A protein surface crowded with charges poses a chemical problem: every charged group that a binder covers gives up water and needs something in return. The helical site considered here, on the catalytic subunit of an archaeal molybdopterin synthase, mixed lysine, arginine and acidic residues with a few hydrophobic side chains. The binder was an antibody Fv. All structures and changes in binding described below came from computation, and none was measured at the bench.

Target sequence: MIRVSNEDFNIDVETKALLKNHPEIGGLVNFVGVVRNVGYNKGVEKEAEFIEFECYEQMASKKLEELKNRAIEKFNIIDATLIHRIGTLKVGDNIVLIVVGAKHRKEAFLACEYLIDSLKEEVPIWKKEFSKDGSYWVEQH

Starting Fv: VH: QVQLVQSGAEVKKPGASVKVSCKAFGYTLIKHDIHWVRQAPGQGLEWVGWIYPKAGITNYAQKFQGRVTMTRDTSISTAYMELSRLRSDDTAVYYCARGKGIYLLFGIWGQGTMVTVSS VL: DIQMTQSPSSVSASVGDRVTIACRASESISDFLNWYQQRPGKAPQLLIYAASTLYSGVPSRFSGSGSGTDFTLTINSLQPEDFATYYCQQGKRLSLTFGGGTKLEIK

Predicted complex (target, then binder):
Amino acid sequence: MIRVSNEDFNIDVETKALLKNHPEIGGLVNFVGVVRNVGYNKGVEKEAEFIEFECYEQMASKKLEELKNRAIEKFNIIDATLIHRIGTLKVGDNIVLIVVGAKHRKEAFLACEYLIDSLKEEVPIWKKEFSKDGSYWVEQH
Amino acid sequence: QVQLVQSGAEVKKPGASVKVSCKAFGYTLIKHDIHWVRQAPGQGLEWVGWIYPKAGITNYAQKFQGRVTMTRDTSISTAYMELSRLRSDDTAVYYCARGKGIYLLFGIWGQGTMVTVSS
Amino acid sequence: DIQMTQSPSSVSASVGDRVTIACRASESISDFLNWYQQRPGKAPQLLIYAASTLYSGVPSRFSGSGSGTDFTLTINSLQPEDFATYYCQQGKRLSLTFGGGTKLEIK
Repeated sequence: MIRVSNEDFNIDVETKALLKNHPEIGGLVNFVGVVRNVGYNKGVEKEAEFIEFECYEQMASKKLEELKNRAIEKFNIIDATLIHRIGTLKVGDNIVLIVVGAKHRKEAFLACEYLIDSLKEEVPIWKKEFSKDGSYWVEQH
Repeated sequence: QVQLVQSGAEVKKPGASVKVSCKAFGYTLIKHDIHWVRQAPGQGLEWVGWIYPKAGITNYAQKFQGRVTMTRDTSISTAYMELSRLRSDDTAVYYCARGKGIYLLFGIWGQGTMVTVSS
Repeated sequence: DIQMTQSPSSVSASVGDRVTIACRASESISDFLNWYQQRPGKAPQLLIYAASTLYSGVPSRFSGSGSGTDFTLTINSLQPEDFATYYCQQGKRLSLTFGGGTKLEIK
């Protein structure tokens, strides 16, 4: 399942949904990206207050779907769920969930690493980090 | 600078095998796919298969299933393609290329290795 | 496998001309289409990826367009170094496939 949404996700709900659809899964890997309390503005570390994520939702969702299909082809995994939040997020909030289901653990770990690295490089989601001093910067994901 | 350097030309008889090497410079081999593409004299480009060097996971075009093996040795940053039971229509230049991203683009190519199969 | 059909197979043109090369996929590939240039005796070189995105260092006289099944490479104001063979490649599904090529010759 692919979702780009303002709404938070529930890791347990999404994990169980994947398992319910695929009883042949023997290995499952989750990755959760969360908002940290620090950010970097032009190489200088600053205390972060919140992050704003923006994207063209239809294009981002399309690229996430193709990325999932690529991981299935490449690693012979059973299925994956990719969820990315958009809008304003504060420190400690969930940003992204990747759930990978595979027959065995090796391909699940490899596919999960591939998916998060490729998502950051290939999916057009921009972030704007706001520091406590009121400054901000824009970074293409 | 990033480059892929291939082994030299080979002349083989029908029924033999050939193993072509592709050494990566200027980047870490395990981070990107290596694809193999061939071109018969005067003909177009034909995808043979790929390897994900980190895990040794491969995928081969149907035409080459059972005759091609792709391997790597990460300690020397080198990928290999071995083609067995050679026949005259396997005569071609064999390229390695680094595959990148969701679009599977080939931004970096080896110089090519001519493999000639003749009796 | 997704079949890629290029047309024309060859074209003769003069320096300064505008040249258009077509590529057609047997099923929708969205924007997962890459273009390569191959000079005689050389490895292919990437020109365009994602149907229309110019690869780094490629002159702006090259452009790509299309989505779905029909794609076009255009060369504006042809230069002497542009006489080569051009290939499209789909990047949507394994096994990857190339078009048959278009040879661009000096008139």

Heavy- and light-chain residues carry the prefixes H: and L:, and target residues carry none. Numbering is sequential along each chain and follows no antibody scheme.

In the starting model, H:D33 formed a salt bridge with K74, while H:W50, H:Y52 and H:I57 gathered around K74 and F75. H:K54 paired with E113. Around R70, H:L104 supplied packing, and H:I102, L:G91 and L:K92 made backbone hydrogen bonds. Each step mutated the best design so far, the incumbent, and was compared with it.

In step 1, when H:A55M/L:R93Q was made, the Fv was predicted to bind far worse. H:A55 had rested against L110, and L:R93 had only grazed R70 and E73. The variant could not be placed reliably on the target. Methionine may have been too long for the space beside L110, but the effects of the two mutations could not be separated.

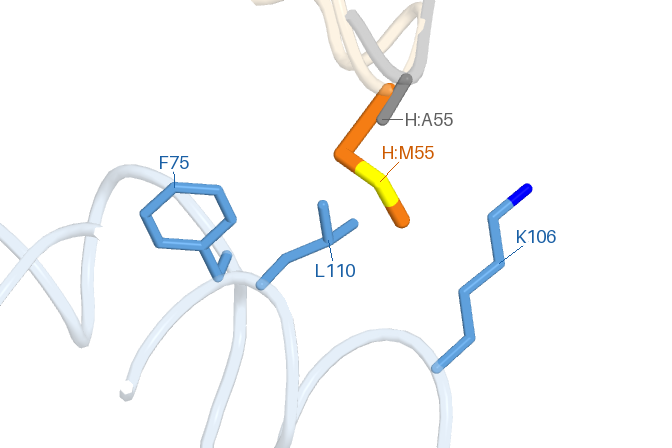
H:A55M laid onto the incumbent's pose near F75, K106 and L110, with the old side chain gray, the new one orange and target residues blue. Only one of the repeated predictions is pictured each time, with dashes for its possible hydrogen bonds; the text counts only contacts that most of the models share.

Step 2 altered the binder by H:Y52D, and its predicted grip tightened. The tyrosine had lain against K74 and F75. Aspartate gave up F75 but stayed against K74 and formed a salt bridge with it. A second carboxylate, alongside H:D33, probably served this lysine better than an aromatic ring had. The variant became the incumbent.

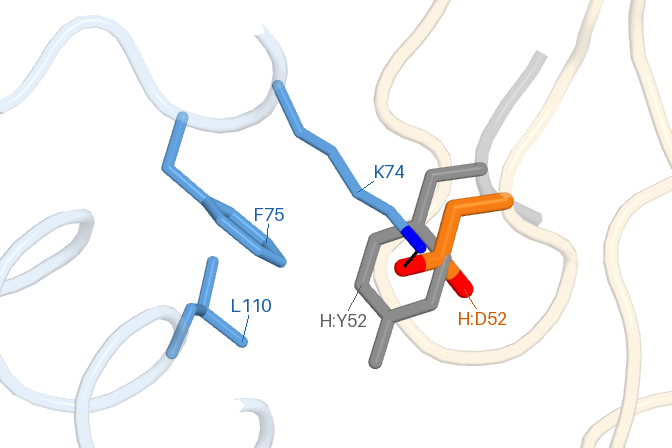
H:Y52D with target residues K74, F75 and L110.

Step 3, H:L105Y, could be called neutral for predicted binding. Neither leucine nor tyrosine held a lasting contact with the target from this CDR-H3 position, so the added ring and hydroxyl apparently had nothing to engage. Leucine was retained.

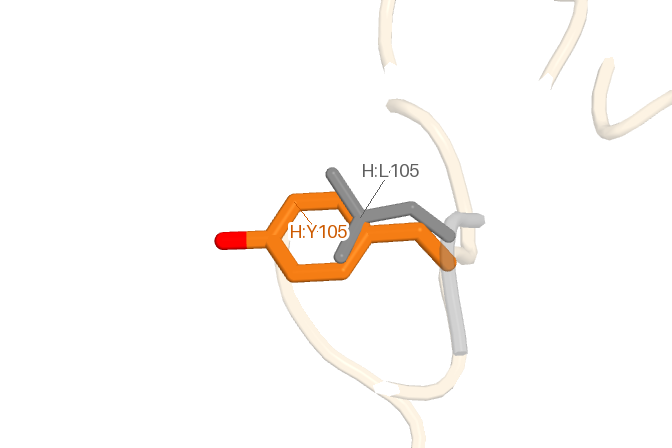
H:L105Y, with no target residue near enough to be drawn.

With H:L104E in step 4, the Fv was expected to bind far worse. Leucine had packed against R70, and although glutamate might seem a natural partner for arginine, no dependable binding arrangement emerged. Arginine also offers methylene groups and a flat face for packing. The mutation probably sacrificed that contact without placing its charge where a salt bridge could repay the loss.

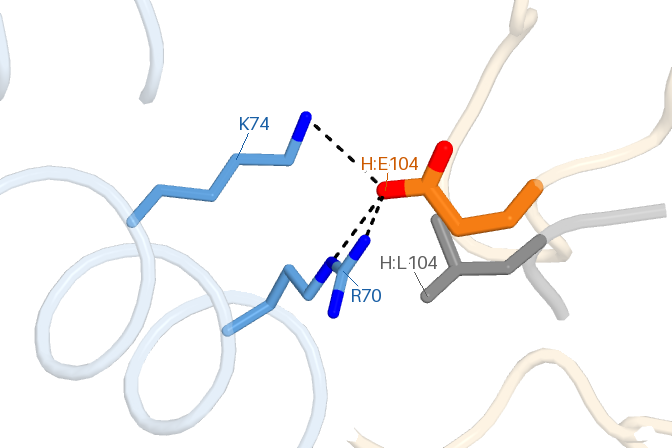
H:L104E beside R70 and K74.

Step 5 introduced H:I102D, which greatly loosened the modelled grip. In the incumbent, isoleucine lay against L67 and E122 while its backbone hydrogen-bonded to R70. The aspartate variant found no well-defined position. A likely explanation is that it withdrew hydrophobic cover from L67 and brought a negative charge close to E122.

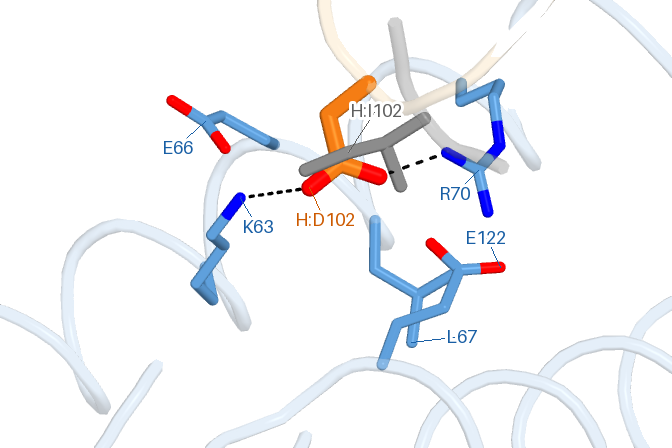
H:I102D among K63, E66, L67, R70 and E122.

Step 6, H:L104F/L:K92R, was a heavy loser in predicted binding. H:L104 had packed against R70, and L:K92 had combined a salt bridge to E66 with a backbone hydrogen bond to R70. Both mutations preserved chemical class, yet the complex became too uncertain for new contacts to be read. Shape may matter as much as class around R70, although neither mutation could be blamed individually.

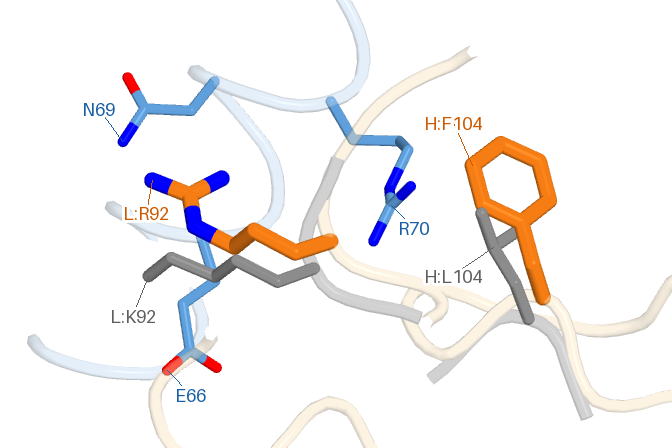
H:L104F/L:K92R near E66, N69 and R70.

When H:I30T/H:Y103V was made in step 7, the Fv was predicted to bind better. Position H:30 had no persistent target contact before or after, and valine lost the hydrogen bond that H:Y103 had made to K63. Elsewhere, H:I102 gained packing against E66, while L:K92 lost its salt bridge to that residue. Exposed polar interactions often yield little because water competes for them, which may explain why these losses were affordable. The contacts did not establish which mutation helped, and both were carried forward.

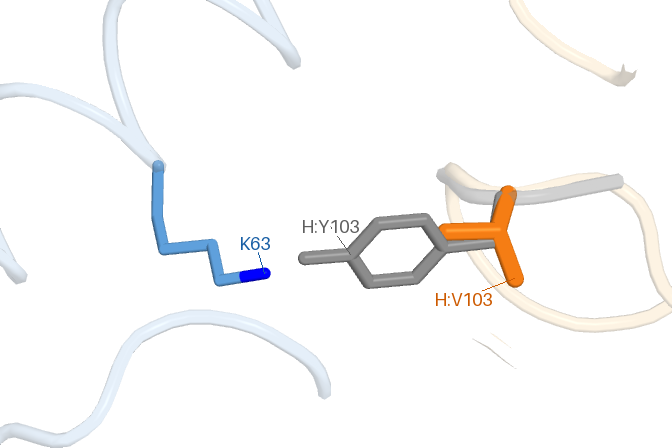
H:Y103V beside K63.

In step 8 the binder was altered by H:D52W/L:G91W, and its computed grip was greatly weakened. H:D52 had packed and paired with K74, and the backbone of L:G91 had hydrogen-bonded to R70. No trustworthy complex was obtained with the tryptophans. Removal of the charge facing K74, crowding at the former glycine, or both could have been responsible.

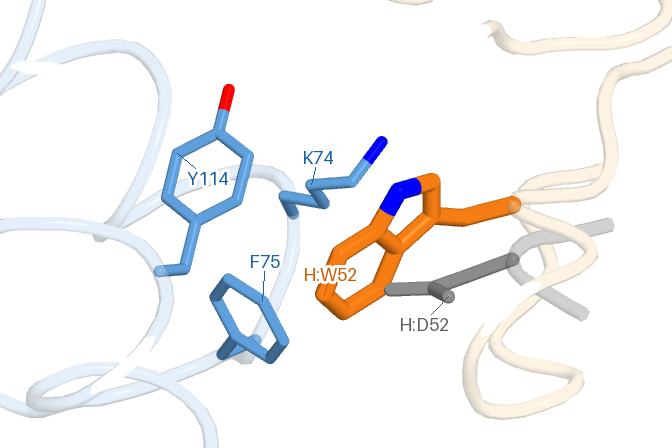
H:D52W with K74, F75 and Y114.

Step 9, H:G101N, counted as neutral for predicted binding. Glycine had merely brushed E122, whereas asparagine packed against Y114, hydrogen-bonded to S118 and made backbone hydrogen bonds to R70 and E122. H:K100 and H:I102 also gained contacts with E122, and L:D31 exchanged an unfavorable approach to E66 for a salt bridge with K62. However, L:L94 lost its packing and backbone hydrogen bond to E73. Gains in one region seem to have been offset in another, and the incumbent stayed.

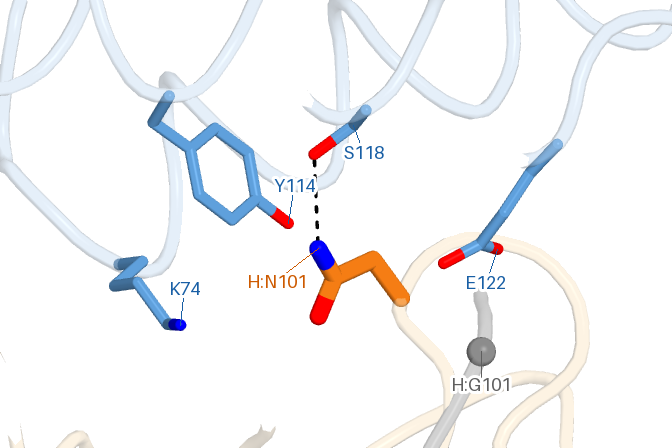
H:G101N among K74, Y114, S118 and E122.

Once H:F106L/L:L96I was made in step 10, the Fv was predicted to bind far better. Neither position held a steady contact with the target, before or after. The visible change was at L:L94, which added packing against R70 and K74 to its hold on E73. The mutations may have adjusted how CDR-H3 and CDR-L3 fitted together, letting that leucine settle onto the helix. Their separate contributions were unknown, and both entered the new incumbent.

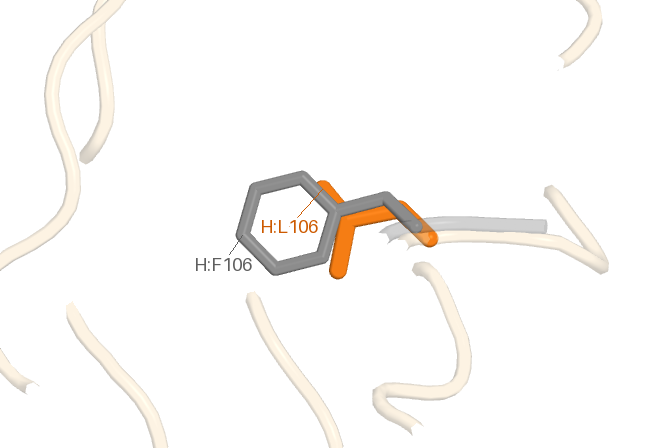
H:F106L, with no target residue within drawing range.

Step 11 changed the binder by L:G91D, loosening its predicted grip. Aspartate kept the backbone hydrogen bond to R70 and added a salt bridge to it, while L:D31 gained a salt bridge to K62. These apparently favorable contacts did not explain the result. The cost of dehydrating a carboxylate, or of fitting a side chain where there had been none, may have outweighed them. Glycine was kept.

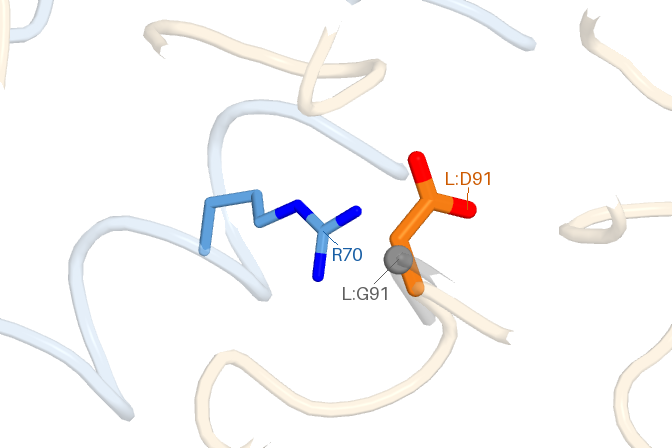
L:G91D beside R70.

Step 12, L:S95R, was best described as neutral for modelled binding. Serine had scarcely reached E73, and arginine did no more. An opposite charge in the neighborhood was not enough to produce a salt bridge, and the mutation was not adopted.

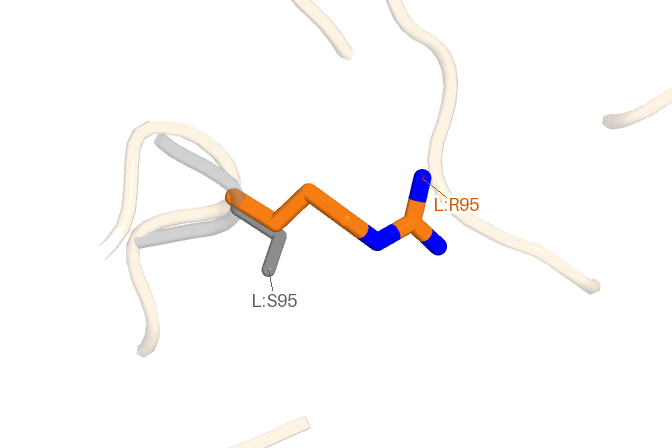
L:S95R, with no target residue close enough to appear.

With H:I102R/L:F32Y in step 13, the Fv was expected to bind far worse. Arginine preserved the backbone hydrogen bond to R70 but lost the isoleucine's packing against E66, L67 and E122, and it placed a positive charge near K63. At L:32, packing against E66 gave way to a hydrogen bond, and the Fv shifted on the target. Together with step 5, this suggested that H:102 suited a hydrophobic side chain better than either charge, though the tyrosine may have shared responsibility.

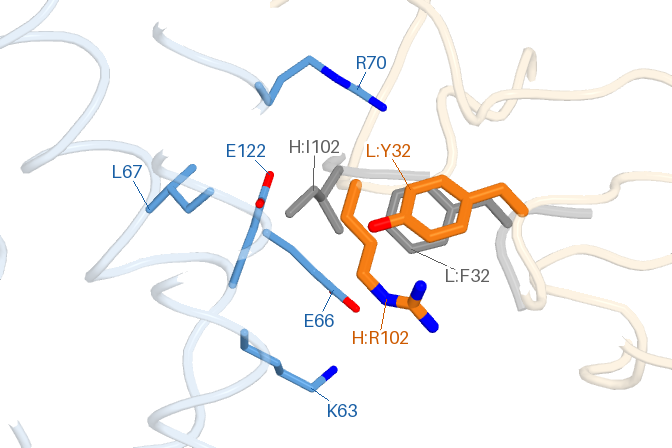
H:I102R/L:F32Y with K63, E66, L67, R70 and E122.

Step 14 altered the binder by L:R93G, and its computed grip slackened. Arginine had made only glancing contact with R70 and E73, and glycine grazed R70 alone. The neighboring L:L94, however, lost its backbone hydrogen bond to E73. Glycine allows a backbone more freedom, so the arginine may have mattered chiefly by keeping the loop in shape.

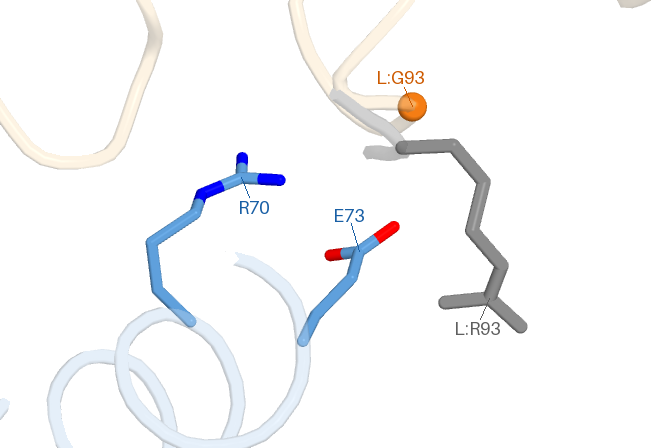
L:R93G near R70 and E73.

Step 15, L:G91Y, was a loser for predicted binding by a wide margin. The glycine backbone had hydrogen-bonded to R70, whereas the tyrosine variant could not be positioned with any certainty. Tryptophan, aspartate and tyrosine had now all appeared here in poorer variants, the latter two as single mutations. The simplest inference was that the loop needed glycine's small size or its backbone geometry.

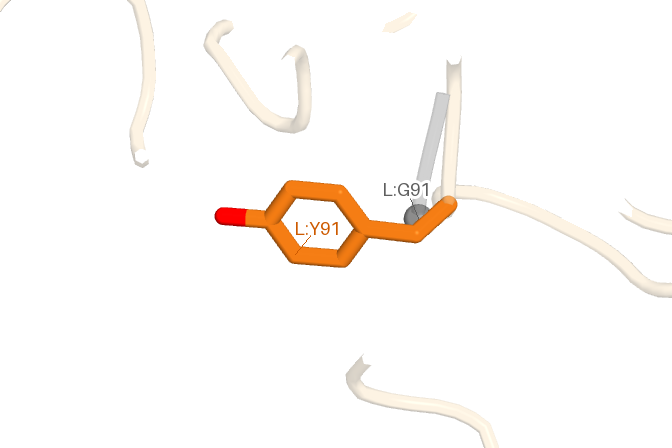
L:G91Y laid onto the incumbent's pose, with no target residue near enough to be drawn.

When L:L94R was made in step 16, the Fv was predicted to bind far worse. Leucine had lain across R70, E73 and K74. Arginine kept the packing and backbone hydrogen bond with E73 and added a hydrogen bond to that residue's backbone, but it no longer packed against R70 or K74. A positive side chain was probably ill suited to lie against these basic residues, whose hydrocarbon stems leucine could cover without repulsion.

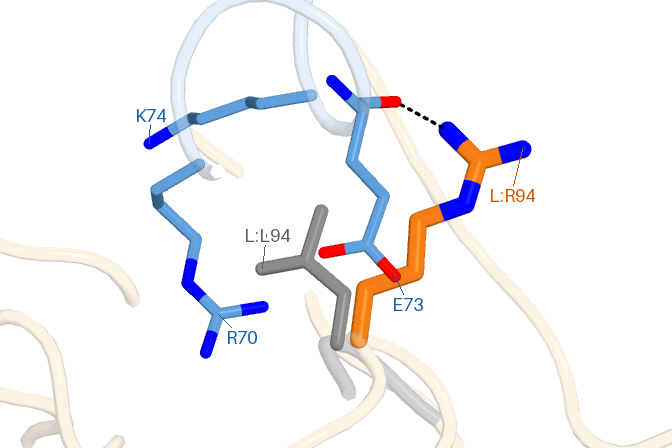
L:L94R with R70, E73 and K74.

The best design overall was therefore the incumbent from step 10, which carried H:I30T/H:Y52D/H:Y103V/H:F106L/L:L96I. It was predicted to bind far better than the starting Fv, and its interface was modelled with confidence.

Final Fv: VH: QVQLVQSGAEVKKPGASVKVSCKAFGYTLTKHDIHWVRQAPGQGLEWVGWIDPKAGITNYAQKFQGRVTMTRDTSISTAYMELSRLRSDDTAVYYCARGKGIVLLLGIWGQGTMVTVSS VL: DIQMTQSPSSVSASVGDRVTIACRASESISDFLNWYQQRPGKAPQLLIYAASTLYSGVPSRFSGSGSGTDFTLTINSLQPEDFATYYCQQGKRLSITFGGGTKLEIK

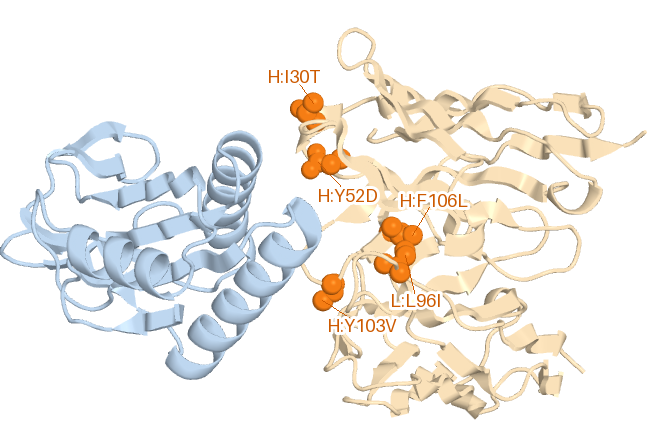
The whole final complex, with the target pale blue, the binder pale orange and the side chains that differ from the start shown as orange spheres.

The predictions favored a binder organized around R70 and K74, with different chemistry for each. K74 was met by carboxylates at H:33 and H:52 and by packing from H:W50 and H:I57, the latter also covering F75. R70 was best served by backbone hydrogen bonds from H:I102, L:G91 and L:K92, together with leucines at H:104 and L:94. An aliphatic side chain at H:102 covered E66, L67 and E122. The interface was completed by H:K54 pairing with E113, L:F32 against E66 and the small H:A55 against L110. Behind the contact surface, the predictions strongly favored H:L106 with L:I96, a pair that touched no target residue steadily.

The predictions argued against putting charges in place of the aliphatic residues at H:102, H:104 and L:94, adding a side chain at L:91, or introducing glycine at L:93. Extra bulk at H:52, H:55 and H:104 was also suspect, though only on the evidence of paired mutations. On this highly charged site, an added salt bridge or hydrogen bond did not by itself promise better predicted binding, and the favored designs kept their nonpolar packing against the target's long charged side chains.